# Side-chain changes in a minibinder against NusB

The target was the transcription antitermination protein NusB from Amylolactobacillus.

Target sequence: MNQHEVRRFALQVIFLLNQNQELTAQSAIQQVKNTTDFDQETPEYATYLVNGVEEKRADLRQSIAQYLKQGWKIERINKIDLSILELAIFEIQNSESIPKIAAVDEALNLAGEFSDDVSKAFINGILSNFVSK

Starting binder: NKEEDIEEIFEEKPEEMSAKDLEVLAVMIVEKRVRKRGGSEEELKKLKKELKKEMRENLGDSEEAYKKMQRILQAVQ

Structure prediction before any mutation:
């Protein structure tokens, strides 16, 4: 899997975990593997992203909530958009090998595939706060 | 039920999901079903495009979105 495919895989896992609280990370990973031709072991980086987001979910959501417009609640964000934000912010804050701009670009690519143009603008607006000084 | 598959998630809580999240889940189900029956990448791309096009018309109506997704999923049983 290339880097885009790894992030795409991780996103789908994170989405399922956000959608159904009764799933374990291992079960969600297997469900996403069932949607692919991937017959090899899950890449370490995908596991790192999934486990990292799951471990830091409360902190990630608190960080996202700080930048929501007045009157918006995190519970009203589409789970797919929330998952893209969680993945990108985790990578920006915790991965030493990935440029922050690359993480933002990948998040926008994922939003283009899994969501829509309104969500891309929203995600870009939130993520700009995590790559500026 | 220790572990639920994506089809059970889709069927149990459609009213609790946004139209966008239902679409994402339906695309995953299409991917799973097409793969299991040995379908081609061309068939998969065509079905995903059809799903997204029909869902665009119902983004604010989760009930209508769910009905359209069920119709498309039946076509790939």
């Amino acid at each position: 899997m290339n880097q885009h495919e790894v992030r795409r895989f991780a996103l789908q896992v994170i989405f399922l975990l956000n959608q159904n609280q009764e799933l374990t990370a291992q079960s969600a990973i297997q469900q996403v593997k069932n949607t692919t031709d991937f017959d090899q072991e899950t890449p370490e980086y995908a596991t790192y992203l999934v486990n990292g987001v799951e471990e830091k979910r409360a902190d990630l959501r608190q960080s996202i909530a700080q930048y929501l417009k007045q009157g918006w609640k995190i519970e009203r964000i589409n789970k797919i958009d929330l998952s893209i934000l969680e993945l990108a912010i985790f990578e920006i804050q915790n991965s030493e090998s990935i440029p922050k701009i690359a993480a933002v670009d990948e998040a926008l690519n994922l939003a283009g595939e899994f969501s829509d143009d309104v969500s891309k603008a929203f995600i870009n607006g939130i993520l700009s706060n995590f790559v500026s000084k | 039920n220790k572990e639920e598959d994506i089809e059970e998630i889709f069927e149990e809580k459609p009213e609790e999901m946004s139209a966008k999240d239902l679409e994402v889940l339906a695309v995953m189900i299409v991917e799973k079903r097409v793969r299991k029956r040995g379908g081609s990448e061309e068939e998969l791309k065509k079905l995903k495009k059809e799903l997204k096009k029909e869902m665009r018309e119902n983004l604010g109506d989760s009930e209508e979105a769910y009905k359209k997704m069920q119709r498309i999923l039946q076509a790939v049983q």

All structures and binding outcomes here are computed predictions, and none has been tested by experiment.

## The two ends of helix 2

The M17Y+R35Y variant was predicted to bind far worse than the starting design, which remained the current lead. In the loop before binder helix 2, Y17 rested against target Q19 as the methionine had. Near the helix's far end, R35 had formed a salt bridge with target D37 and a hydrogen bond to the backbone of target T35. Tyrosine kept the packing on target T36 and D37 but made neither bond. Losing them plausibly hurt, although the two changes were not separated.

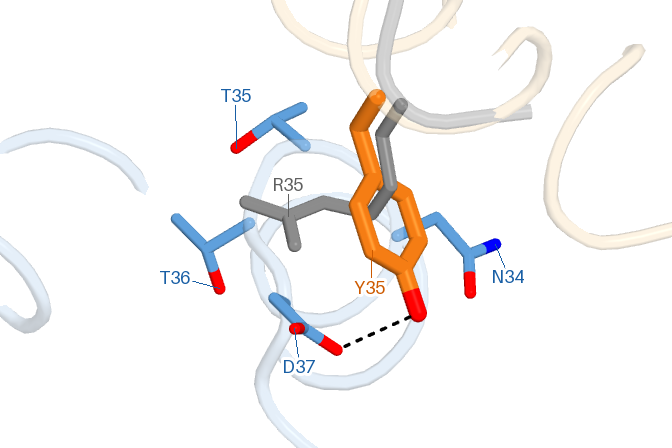
R35Y beside target N34, T35, T36 and D37, with the old side chain gray, the new one orange and target residues blue. These views use one predicted model apiece and draw its polar contacts as dashes; the discussion ignores those that don't recur across predictions.

After I9K+R35I, the modelled interface was much less stable. I9, in binder helix 1, had lain against target N20, whereas lysine found no lasting partner. I35, short and unable to donate a side-chain hydrogen bond, only grazed target D37. The binder shifted, and its I6 came away from target L16. Giving up contacts at two distant points may have loosened the whole pose.

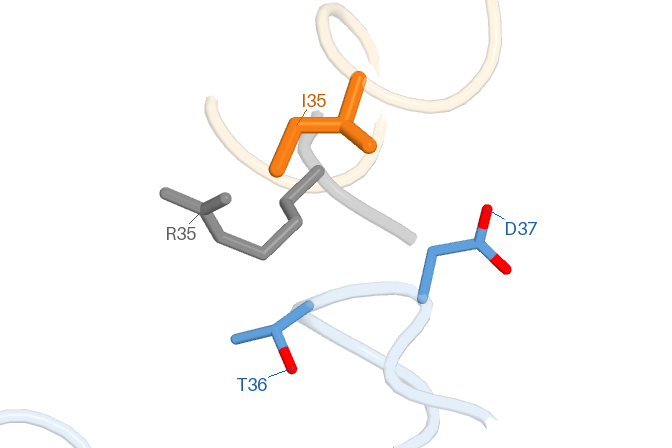
R35I near target T36 and D37, with the old binder laid onto the new pose.

With I9N+D21E, predicted binding fell sharply, and the binder could not be placed reliably. D21, early in binder helix 2, had fitted against target F15, N78 and K79 while hydrogen bonding to the backbone of K79 and I80. Glutamate keeps the charge but is one carbon longer, which could spoil such a close fit. The loss of binder I9's packing on target N20 may also have contributed.

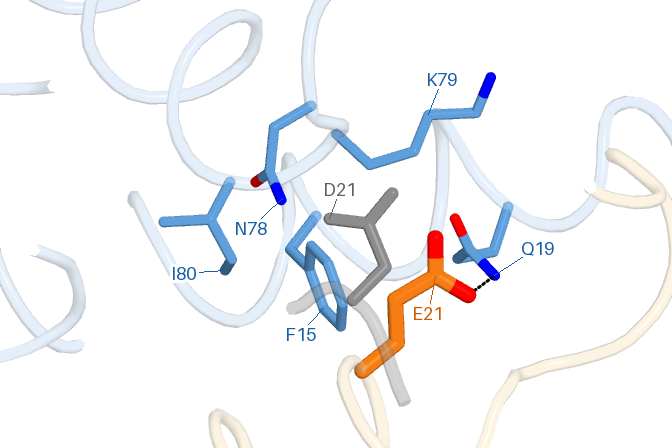
D21E among target F15, Q19, N78, K79 and I80.

## The N-terminal loop and the face of helix 2

Adding E4L was expected to make binding tighter, and this variant became the current lead. In the binder's N-terminal loop, E4 had hydrogen bonded to target N20 but sat near the like charge of target E22. Leucine only brushed target N20, L23, S27 and Q31, while binder E12 picked up a hydrogen bond to N20. With so little new packing, relief of charge repulsion was a plausible source of the gain.

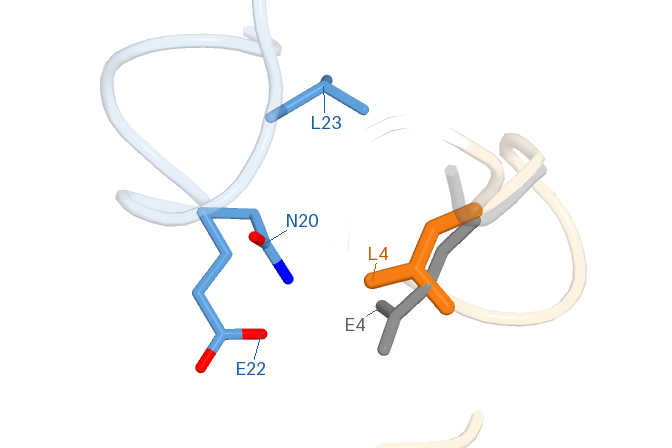
E4L beside target N20, E22 and L23.

The L25F+R35D form gripped the target less tightly in the prediction and was set aside. In the middle of binder helix 2, L25 had touched target F15, and the larger phenylalanine also reached L16 and Q19. Binder K20 exchanged its hydrogen bond to the backbone of target S115 for contacts with I80 and D81. D35 lost the backbone bond to target T35 and put a negative charge beside target D37. Either that repulsion or the bulkier ring could have outweighed the added contacts.

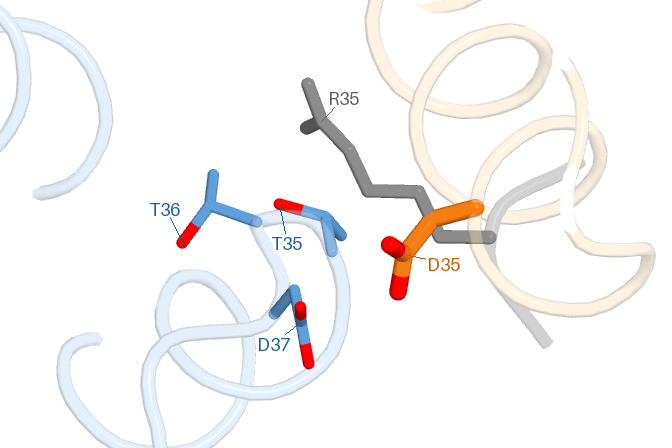
R35D beside target T35, T36 and D37.

Introducing K32Q left predicted binding about steady, so the current lead stayed. Late in binder helix 2, glutamine preserved the lysine's packing on target N34 and T35 and added hydrogen bonds to target Q31. Meanwhile, binder E31 lost its salt bridge with target R8. The gain and loss may have cancelled, and the positive charge at binder position 32 appeared dispensable.

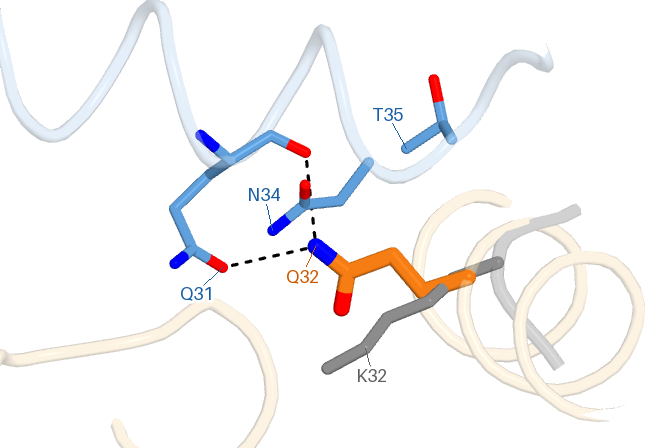
K32Q beside target Q31, N34 and T35.

The L25F+R35E variant was predicted to bind far worse than the current lead. Binder F25 again spread across target F15, L16 and Q19, with the same rearrangement of binder K20. E35 was long enough to lie against target T36 and D37, but it lacked arginine's backbone bond and brought an acid next to an acid. The contacts did not explain why this pair fared worse than the one containing aspartate.

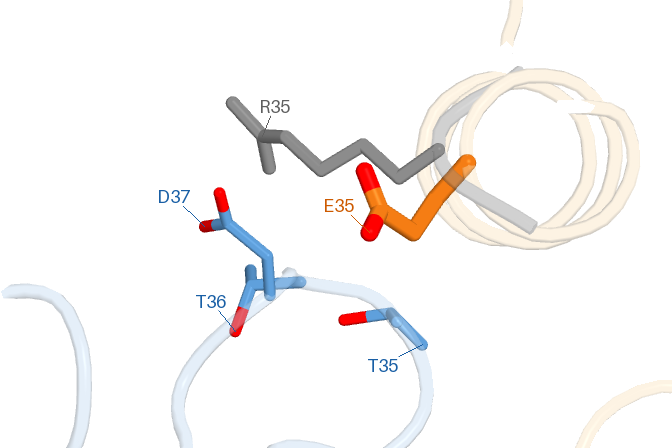
R35E beside target T35, T36 and D37.

The computed interface after D21S+L25N was far less stable, with no dependable pose. Serine was probably too short to replace binder D21's bonds to target Q19 and the backbone of K79 and I80. Asparagine put a polar amide where binder L25 had met the ring of target F15. Both longer and shorter replacements for D21 had now accompanied an unsettled pose, though each came with a second change.

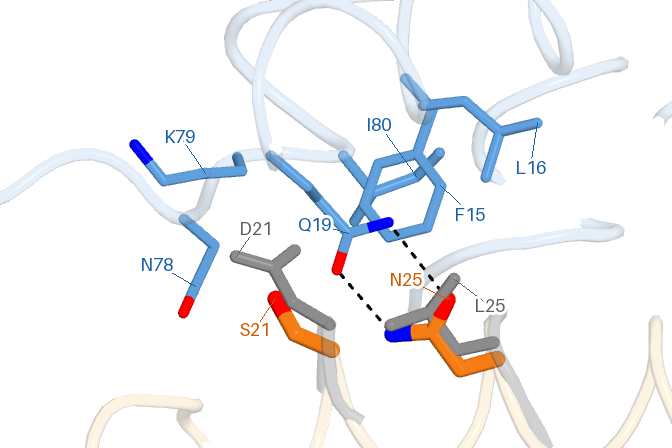
D21S and L25N near target F15, L16, Q19, N78, K79 and I80.

With E31L, predicted binding was greatly reduced. E31, in binder helix 2, had paired with target R8 and leaned on target T35. Leucine held no consistent contact, and the binder adopted a different pose. This single change suggested that a hydrophobic side chain was poorly suited to a site facing arginine. The salt bridge alone was probably not the whole explanation, since the K32Q variant had lost it without a net cost.

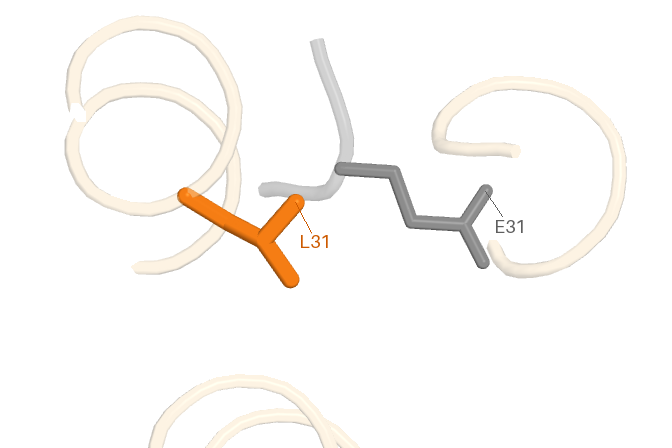
E31L, with the old binder laid onto the new pose and no target residue close enough to be drawn.

Adding N1V+L25F was expected to weaken binding greatly. At the binder's N-terminus, asparagine had skimmed target E22, while valine settled on target T24. Binder F25 made the same broad contacts as before, and binder K20 again left target S115. All three variants containing L25F had scored below the current lead despite the extra packing. That cast suspicion on the ring, perhaps for disturbing the neighbouring fit, but it was never tried alone.

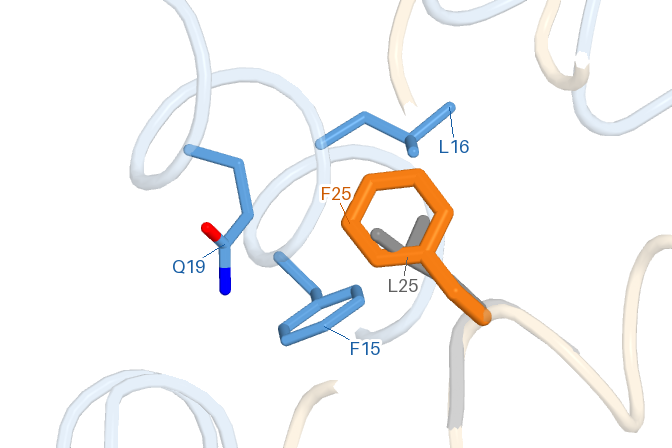
L25F against target F15, L16 and Q19.

## The edges of the interface

The I9Q+E64K form held the target more tightly in the prediction and became the current lead. Binder I9 was by then only in light contact with target L16, Q19, N20 and L23, and glutamine stayed loosely beside Q19 and N20. Position 64, in binder helix 4, had no regular target contact with either side chain.

Elsewhere, binder E3 gained packing on target L23, binder K20 moved from target S115 to a hydrogen bond with S119, and binder K52 bonded to the S115 backbone. Binder E12 let go of target N20. A polar residue may have suited the loosely packed position 9, but the benefit looked indirect and could not be assigned to either change.

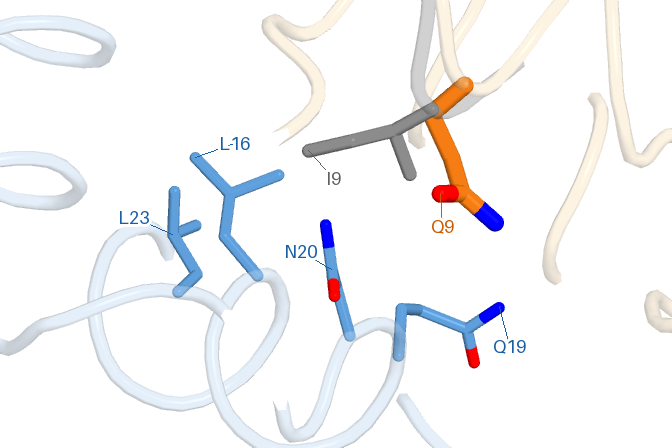
I9Q near target L16, Q19, N20 and L23.

Introducing D5T gave much the same predicted binding and was not carried forward. Both aspartate and threonine at this binder loop position only just reached target Q31, so the charge seemed to matter little. Binder E31, K32 and R35 lost some packing along target N34 to T36 without an evident penalty.

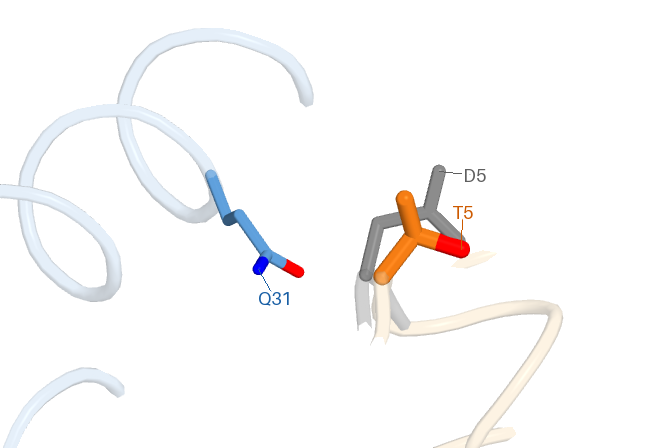
D5T near target Q31.

The M17S+E23H variant was predicted to bind better and took over as the current lead. Binder S17 replaced methionine's packing on target Q19 with a hydrogen bond. In binder helix 2, E23 had scarcely reached target F114, whereas histidine packed against it and bonded to its backbone. From binder helix 3, K52 gained a bond to the backbone of target G112, and M55 met target S115.

Histidine offered both a ring and a hydrogen-bonding group, and it removed an acid near target E113. That chemistry plausibly helped, even though binder E31 now lay close to E113. Its share could not be separated from the serine's.

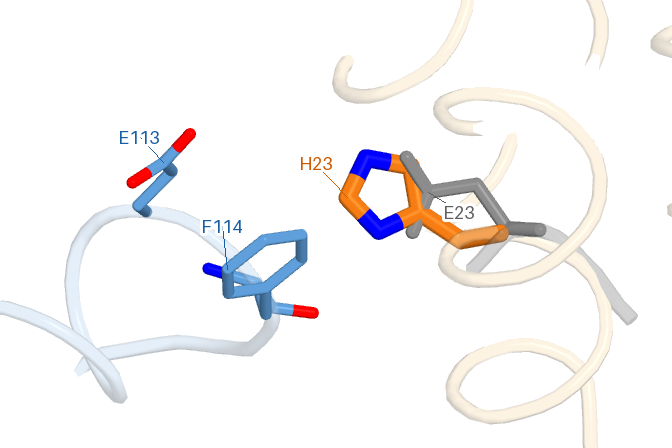
E23H beside target E113 and F114.

## The binder's loops and the later turns of helix 2

After D5T+Q74K, the modelled interface was about as stable as before, and the current lead was retained. Binder T5 again only grazed target Q31. Position 74, in binder helix 4, formed no sustained contact as glutamine or lysine, so the new charge had no obvious partner. Binder R35 lost its packing on target T36 at no apparent cost.

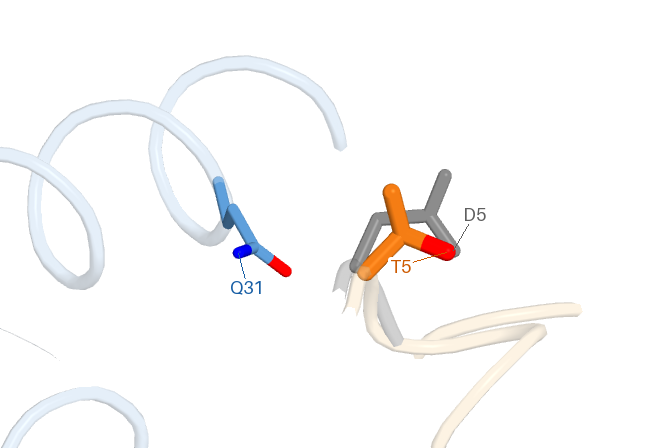
D5T near target Q31.

With K2R+D5T, predicted binding was essentially unchanged, and neither change was kept. Binder K2 had hovered beside target N20 and E22. R2 bonded to N20 through its backbone, binder L4 packed there too, and T5 remained marginal beside target Q31. Binder S17 lost its bond to target Q19, and binder R35 left target T36. The small gains may simply have offset these losses.

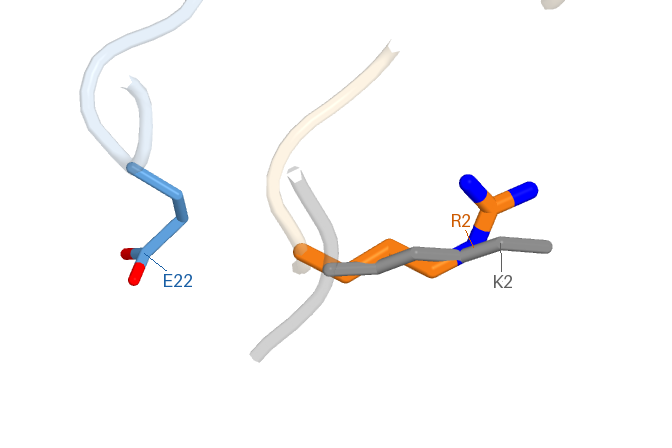
K2R near target E22.

Adding K32M was expected to make little difference to binding, so the current lead stood. Methionine lay along target N34 and T35 just as lysine had, while binder E3 lost its hydrogen bond to target S27. Together with K32Q, this suggested that binder position 32 mainly supplied a long, flexible chain for packing, whatever its tip.

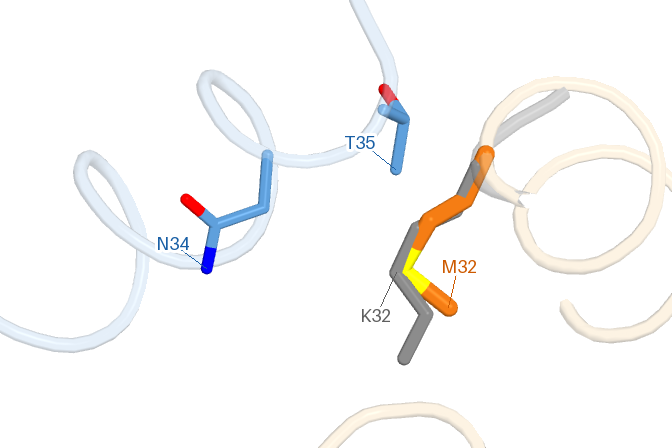
K32M beside target N34 and T35.

The E31T form had a weaker predicted grip and was dropped. Threonine gave up the salt bridge with target R8 and made only glancing contact with target T35. Binder H23 and M55 also lost their packing on target F114 and S115, respectively. Removing the like charge near target E113 did not compensate. As with E31L, the result suggested that glutamate's reach and charge helped seat this side of the binder.

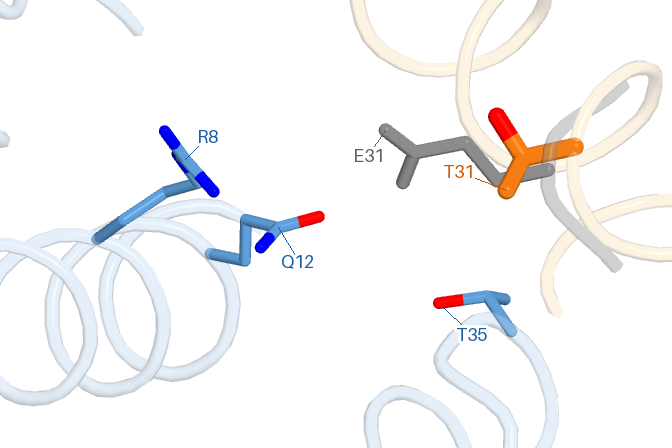
E31T near target R8, Q12 and T35.

Introducing D5T+P14S left predicted binding roughly level, and the pair was not adopted. Binder T5 stayed at the fringe of target Q31, and neither proline nor serine at binder loop position 14 engaged the target steadily. Neighbouring binder K13 gained packing on target N20, apparently too little to matter.

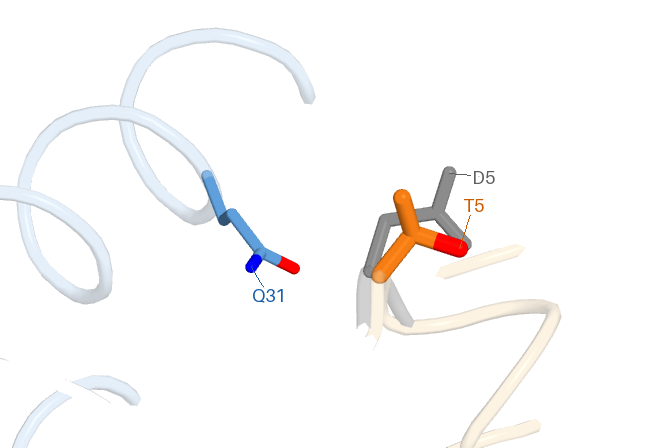
D5T near target Q31.

## What this target wants from a binder

The best design carried E4L+I9Q+M17S+E23H+E64K. It had a confidently modelled interface and was predicted to bind far better than the start.

Final binder: NKELDIEEQFEEKPEESSAKDLHVLAVMIVEKRVRKRGGSEEELKKLKKELKKEMRENLGDSEKAYKKMQRILQAVQ

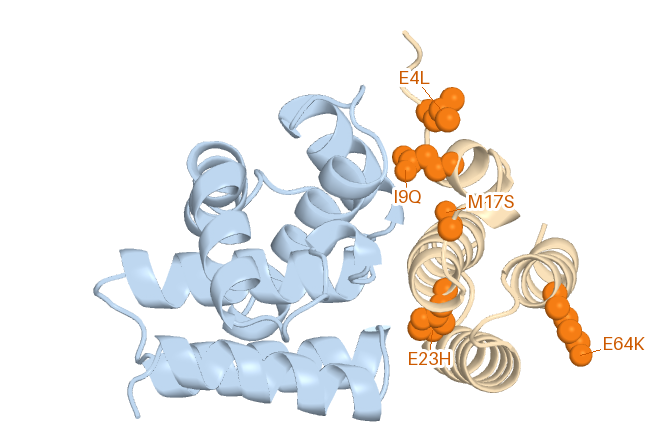
The whole final complex, with the target pale blue, the binder pale orange and side chains that differ from the start as orange spheres.

The predictions favored an interface built on binder helix 2. Its hydrophobic V24, L25 and M28 covered target F15, L16, I80 and F114, with binder I6 also on L16, though V24, M28 and I6 were never varied. Around that patch, they favored a short acid at binder position 21 for the backbone of target K79 and I80, glutamate at 31 facing target R8, and arginine at 35 reaching the backbone of target T35. Of these three, only position 31 was changed alone.

At the edges, the predictions favored leucine over glutamate at binder position 4, near target E22. As parts of paired changes, they also favored histidine at 23 against target F114, serine at 17 beside target Q19, and glutamine at 9 with lysine at 64. Binder position 32 accepted several long side chains, and the changes at 2, 5, 14 and 74 made little difference.

The predictions argued against leucine or threonine at binder position 31 and, less directly, against resizing D21, placing phenylalanine at 25, or replacing R35, including with an acid beside target D37. Extra contacts alone did not ensure better predicted binding.